Side-chain swaps in a nanobody against a Leptospira HEPN domain protein

The target was a RiboL-PSP-HEPN domain-containing protein from Leptospira, possibly just one domain of it. All structures and binding outcomes here came from computation, not from experiments.

Target sequence: MNKNIFNEEELNSIIDSFNLELDKLLKHDYGKSEEIEFLATHLYIEQITYYAIGAIDNKLEKLNTLKLSFSKIIQLLELISEDIPFIKRYIPLIKELNNIRNEIAHKIGYSKEKTSNFIEKLSKFRYSSFKNPKNLIKKQTDYLKLFKIDYAYNVVVFTVTSEKLHKKIEDMDKILKNPFKDVEIL

Starting nanobody: QVQLQESGGGLVQAGGSLRLSCAVSGSTVSDYNMGWYRQAPGKQREFVASIFFGGDTEYRDSVKGRFTISRDNAKNTVYLQMNSLKPEDTAVYYCNANRLDESGGFRLYIYWGQGTQVTVSS

Structure prediction before any mutation:
Amino acid sequence: MNKNIFNEEELNSIIDSFNLELDKLLKHDYGKSEEIEFLATHLYIEQITYYAIGAIDNKLEKLNTLKLSFSKIIQLLELISEDIPFIKRYIPLIKELNNIRNEIAHKIGYSKEKTSNFIEKLSKFRYSSFKNPKNLIKKQTDYLKLFKIDYAYNVVVFTVTSEKLHKKIEDMDKILKNPFKDVEIL
Amino acid sequence: QVQLQESGGGLVQAGGSLRLSCAVSGSTVSDYNMGWYRQAPGKQREFVASIFFGGDTEYRDSVKGRFTISRDNAKNTVYLQMNSLKPEDTAVYYCNANRLDESGGFRLYIYWGQGTQVTVSS
């Protein structure tokens, strides 16, 4: 007798929540400013990172209540994802994105060279969620959209493949209504 | 309706080899990221190997160099060649197909096989 891998209702709820948030993300236009695209991308990456940590270890699903810096959250993800290569591979780019966001948010003179170099790294990144990722690029900052979608895809796939039945992805419209607001730990 | 059927499991002595097969029906195997996952009694299911759209592969560190995932588009089948098997590899092995559909809006689709038992004796 074969056992169900997942409770069908719970699995469908997770997939429906992911599809709804992804559809919102694809329809949302943050405008034409590179700075806004970076800040908004970072907000999404931060939410997905908290979700990923809880998926890896259920004891950590309330980590957001500790109000730790996102740099410390990334260090925790790095530690607990050591044997999860399709999450671990994002960590170097998430670290770099976080550094760029901090420079933009503090208005200390963020570097166009750093943002251009980061986008170039994203153009060379192996996207596993898309058949033809470069066909989706109309402007260079679109690589930020590909990156965050690919990260979210792999985190959700990990969640549902590891029997981790977790909370819905938080409502991104609440988070993204003010992309310059300091991000609360979720 | 997309269906995944695993086969090739069995009992094998440590150091031995097995090849698992995952036959895909109702769709084309190259339209999915394909993967193998395993679950031992009392443990969480864990990733083993994936083969992505473009043929790139990814492995759990503990199986790297011993296991090989491959795809045969003509037979609509994914394989997991398992060499140098250890008792720690004992588990039910599941085939997974997943994709992000890009038409009209992004949607995640995920399908599972029923699993095949692999038992490695010392």

Residues are numbered sequentially along each chain, without an antibody numbering scheme. The starting design laid its CDR3 across the target's helices, with L100, F106 and L108 against a largely hydrophobic patch that included target F18, L22, F130 and Y153. Binder N33 and N98 both hydrogen-bonded to target Y153. CDR1 and CDR2 met the target loop from R126 to K131, while framework residues rested against target I5, F6 and T161. Each design was compared with the parent sequence, meaning the best one up to that point.

1. L100F in CDR3 left predicted binding about the same. The leucine had touched target L22, S129, F130 and Y153, whereas phenylalanine kept Y153 and reached I149. Binder E102 and F106 also lost contact with target F130. The larger ring seemed to rearrange the packing without improving it, and leucine stayed.

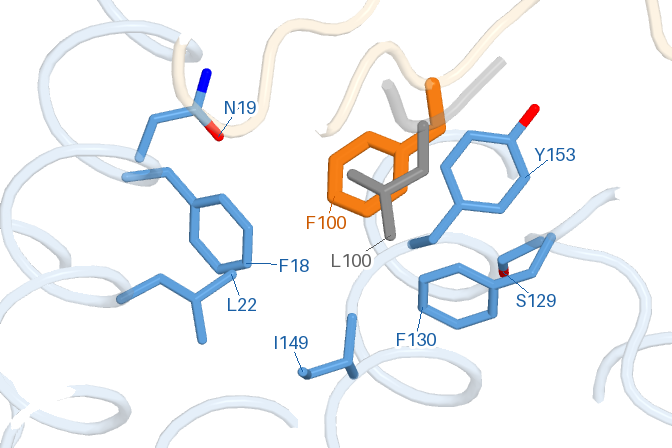
L100F near target L22, F130, I149 and Y153, with the old side chain in gray, the new one in orange and target residues in blue. Each close-up shows one of several predicted models, with close polar atoms joined by dashes; only those that persist from model to model count as bonds in the text.

2. R99A, also in CDR3, was computed to be neutral. Arginine and alanine each only grazed target Y153, suggesting that the long, charged side chain contributed little. The parent sequence was unchanged.

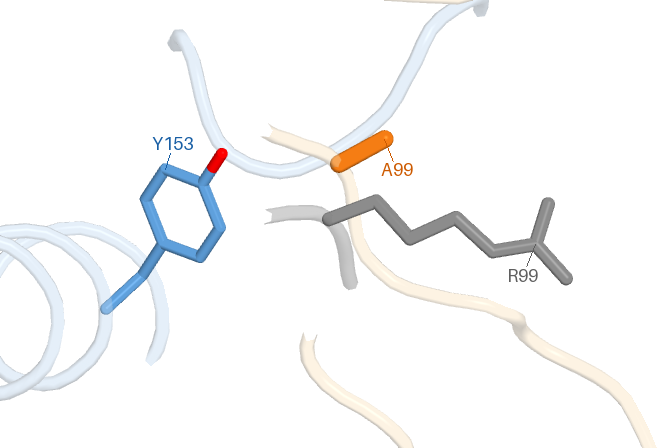
R99A beside target Y153.

3. N98S/L100F was predicted to bind worse and was dropped. Serine kept the hydrogen bond to target Y153 but lost asparagine's contact with target V157, while F100 retained leucine's partners and added target I149. Since L100F alone had been neutral, the smaller side chain at 98 was the likelier cause, at least in this pairing.

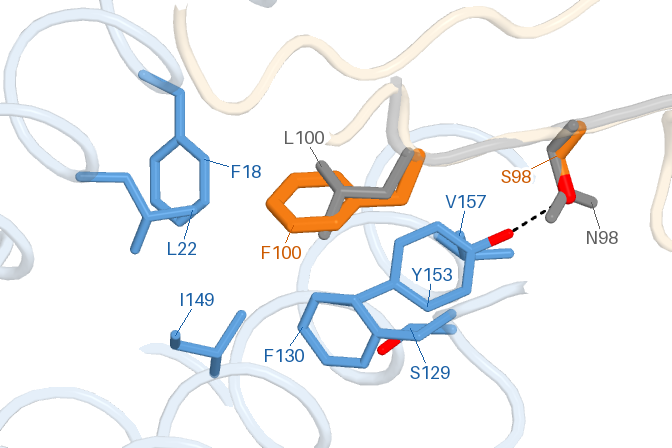
N98S/L100F with target L22, F130, Y153 and V157.

4. F106I/R107L in CDR3 brought no clear predicted change and was not kept. Isoleucine still met target L22, L26 and F130 but no longer reached L136 or I149. Leucine lay against target N19, as arginine had. Neither the ring nor the charge appeared essential here.

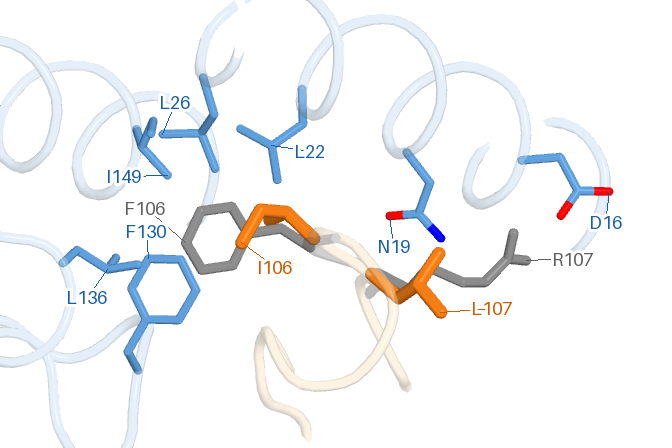
F106I/R107L with target N19, L22, L26 and F130.

5. N33D/F53Y/F106G, spanning the three CDRs, was computed to be unfavorable. Aspartate held the hydrogen bond to target Y153 but lost the one to the target S128 backbone. Tyrosine kept target K131 while giving up S129 and F130, and glycine removed the side chain that had covered target L22 and L26. Any of these could have mattered, and none was carried forward.

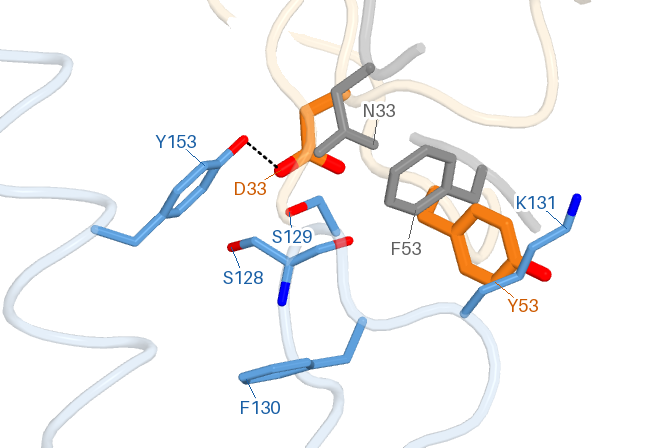
N33D and F53Y with target S128, F130, K131 and Y153.

6. R99I gave a predicted gain. Where arginine had only brushed target Y153, the backbone of I99 now hydrogen-bonded to it, although the salt bridge from binder E58 to target R126 disappeared. Alanine had not helped, so removing the charge seemed insufficient. The branched side chain may have steadied CDR3, but the contacts did not establish this. The design became the parent sequence.

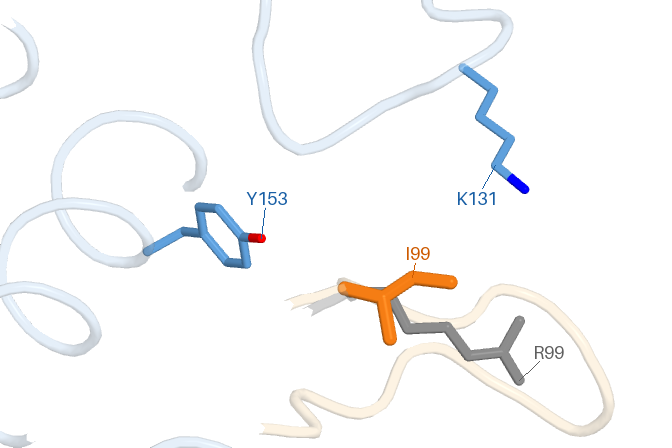
R99I near target K131 and Y153.

7. I99R/I110Y was predicted to bind worse and was set aside. Tyrosine added target V157 to isoleucine's contacts with I15 and V160, while binder L108 lost target V156. The restored arginine kept the backbone bond to target Y153, so that bond alone did not explain isoleucine's advantage. Undoing the previous swap may have caused the loss, leaving tyrosine's effect uncertain.

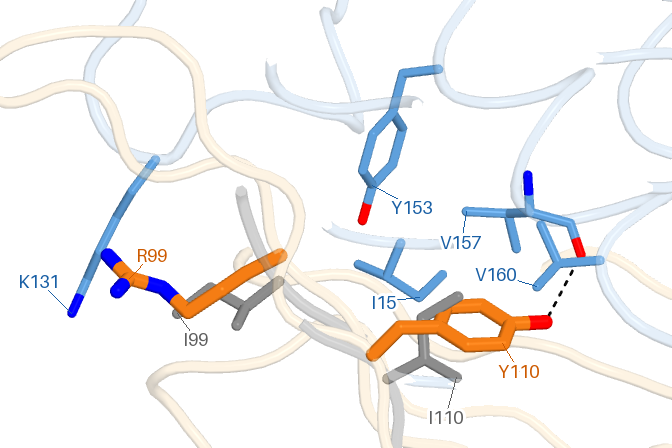
I99R/I110Y with target I15, Y153, V157 and V160.

8. F106L/Y109L/I110L, all in CDR3, was computed to be favorable. L106 kept target L26 and F130 and traded L22 and L136 for I149. Position 109 had no stable target contact before or after, and L110 kept target V160 but lost I15. Nearby, binder L100 gained a backbone-to-backbone hydrogen bond with target S129, and E102 bonded to the target N132 backbone. The loop may have settled better as a whole, though no single swap could be credited. All three entered the parent sequence.

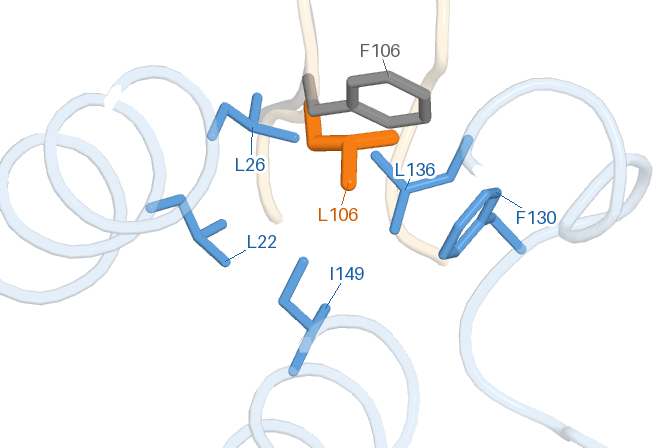
F106L among target L22, L26, F130, L136 and I149.

9. D56W/N98H was predicted to bind better. In CDR2, tryptophan gave up aspartate's salt bridge with target R126 but lay against both R126 and S128. In CDR3, histidine preserved asparagine's hydrogen bond to target Y153 and its contact with V157, and added packing and a backbone hydrogen bond with Y153. A polar ring plausibly suited a tyrosine neighbor, although the two swaps were not tested separately. Both were carried forward.

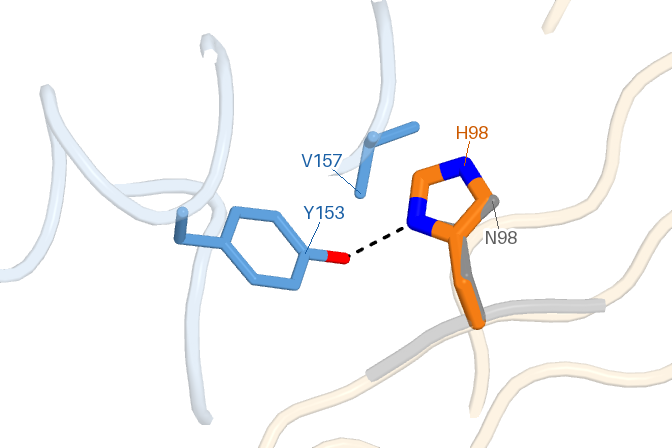
N98H beside target Y153 and V157.

10. H98E produced a large predicted loss. Glutamate still hydrogen-bonded to target Y153 and touched V157, but the ring packing and the backbone bond to Y153 were gone. Binder I99 and E102 also lost target F130. Placing a negative charge in this largely hydrophobic setting was probably costly as well, and histidine stayed.

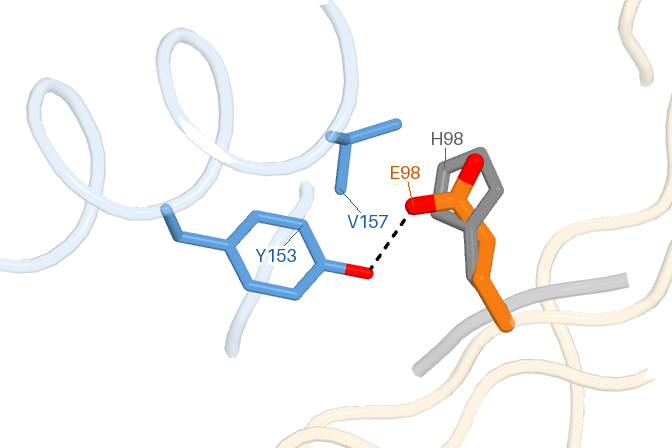
H98E beside target Y153 and V157.

11. With F52Y in CDR2, predicted binding was essentially unchanged. Either ring rested against target S128, and the added hydroxyl found no hydrogen-bond partner on the target. The parent sequence kept phenylalanine.

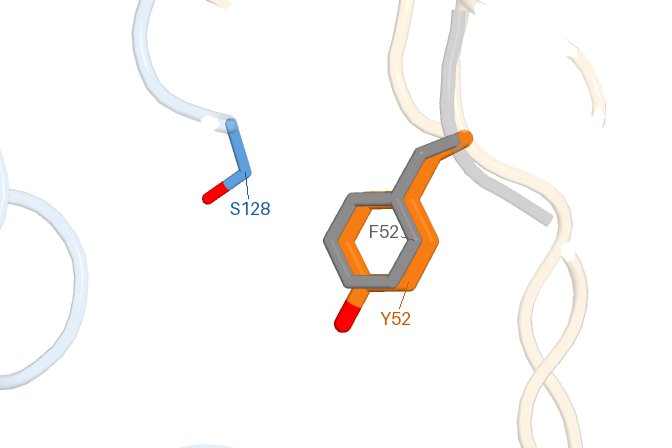
F52Y next to target S128.

12. F53R/L106F/L108Q was computed to be unfavorable. Arginine replaced ring packing against target S128 and F130 with hydrogen bonds to that loop's backbone, and F106 traded target I149 for L22. Glutamine kept leucine's contacts, reached target V156 and bonded to the target Y153 backbone. However, binder I99 and E102 lost target F130, and L100 lost its backbone bond to target S129. The new polar contacts may not have repaid those losses or the cost of shedding water. The design was discarded.

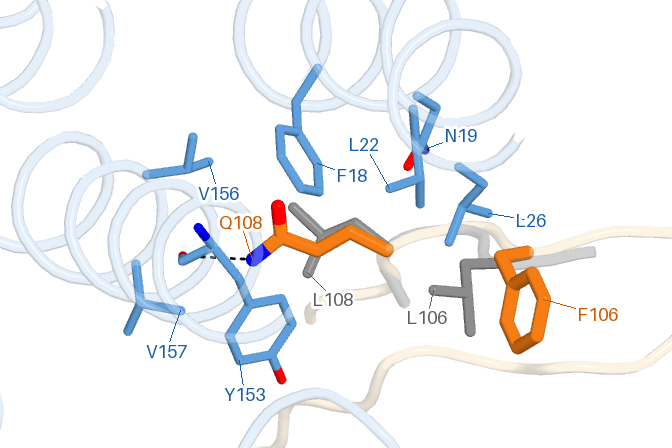
L106F and L108Q with target F18, L22, L26, Y153 and V156.

13. S30N/L100I was a predicted loss and was not adopted. Position 30 in CDR1 only skimmed target K131 with either residue. Isoleucine kept all of leucine's contacts and added target F18, while binder I99 lost target F130, L106 traded target I149 for L22, and E102 lost a hydrogen bond to target N132. Branching close to the backbone might have disturbed CDR3, but the contacts gave no clear explanation.

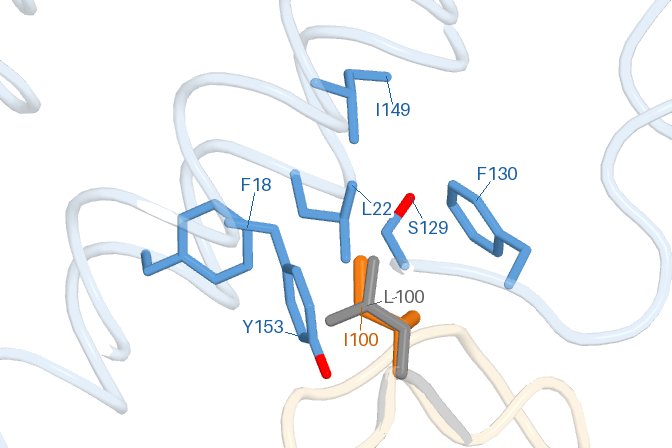
L100I with target F18, L22, S129, F130 and Y153.

14. N33H in CDR1 was predicted to bind far worse. Asparagine had linked the target's S128 backbone and Y153 through hydrogen bonds, and histidine made neither bond, scarcely reaching either residue. Binder W56 also lost target S128, and I99 and E102 lost target F130. The site appeared to need the amide's size and geometry, which fitted the earlier loss of the S128 bond with aspartate. Asparagine was retained.

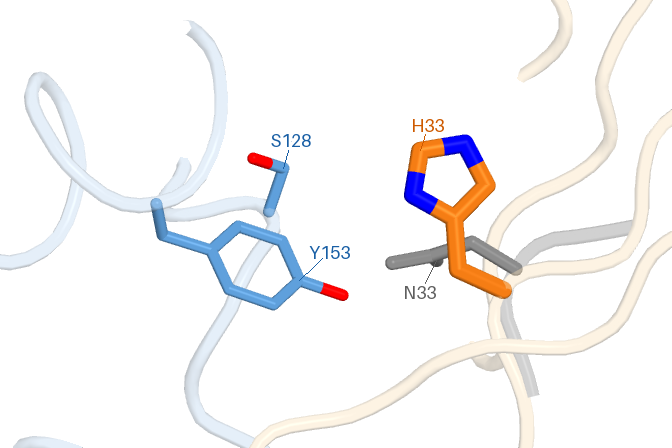
N33H near target S128 and Y153.

15. H98F/L100I/L108Y was computed to be strongly unfavorable. Phenylalanine, whose ring cannot hydrogen-bond as histidine's does, made no lasting contact with the target. I100 lost target L22, and Y108 exchanged target F18 for V157. The whole nanobody shifted, and its N33 lost the bond to target Y153. Disrupted bonding around Y153 was a plausible cause, though the three swaps could not be separated. The parent sequence stood.

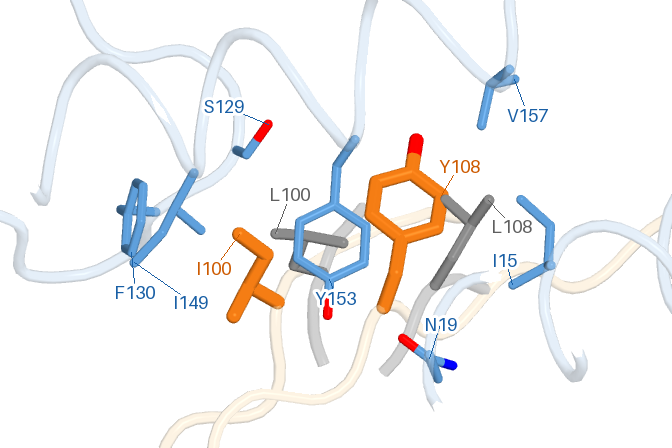
L100I and L108Y with target I15, N19, F130, Y153 and V157.

The best design overall was design 9, carrying D56W/N98H/R99I/F106L/Y109L/I110L. It was predicted to bind far better than the starting nanobody, and its interface was modelled with confidence.

Final nanobody: QVQLQESGGGLVQAGGSLRLSCAVSGSTVSDYNMGWYRQAPGKQREFVASIFFGGWTEYRDSVKGRFTISRDNAKNTVYLQMNSLKPEDTAVYYCNAHILDESGGLRLLLYWGQGTQVTVSS

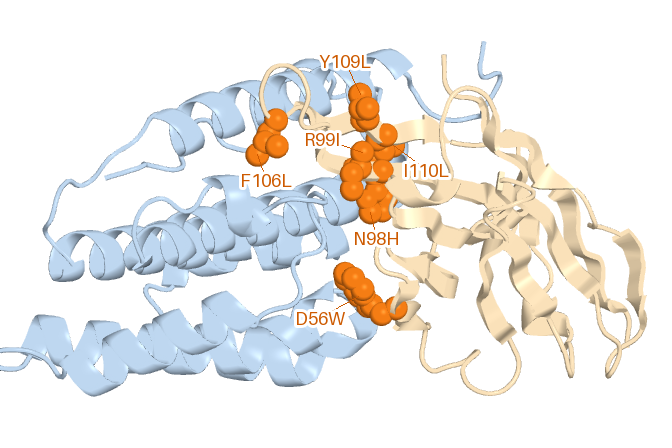
The final complex, with the target in pale blue, the binder in pale orange and the side chains that differ from the start as orange spheres.

For this target, the predictions favored a binder organized around target Y153 and the loop from R126 to N132. Binder position 33 did best with asparagine, bridging Y153 and the S128 backbone. Position 98 did best with histidine, which could both hydrogen-bond to Y153 and pack against it, and position 99 preferred isoleucine to arginine or alanine. Leucines at 100, 106 and 108 covered the hydrophobic patch of target F18, L22, L26, F130 and I149, although phenylalanine was tolerated at 100 and the preferences at 106 and 108 came only from combined swaps. Aromatic side chains at 52, 53 and 56 lined the target loop, with binder D31 and E102 supplying polar contacts.

The clearest predicted penalties came from histidine at 33 and glutamate at 98. Serine or phenylalanine at 98, glycine at 106 and more polar residues at 53 or 108 also warranted caution, though they appeared only alongside other swaps. Added contacts at one position were no guarantee of a predicted gain, particularly when the binder's hold on target Y153 or F130 loosened elsewhere.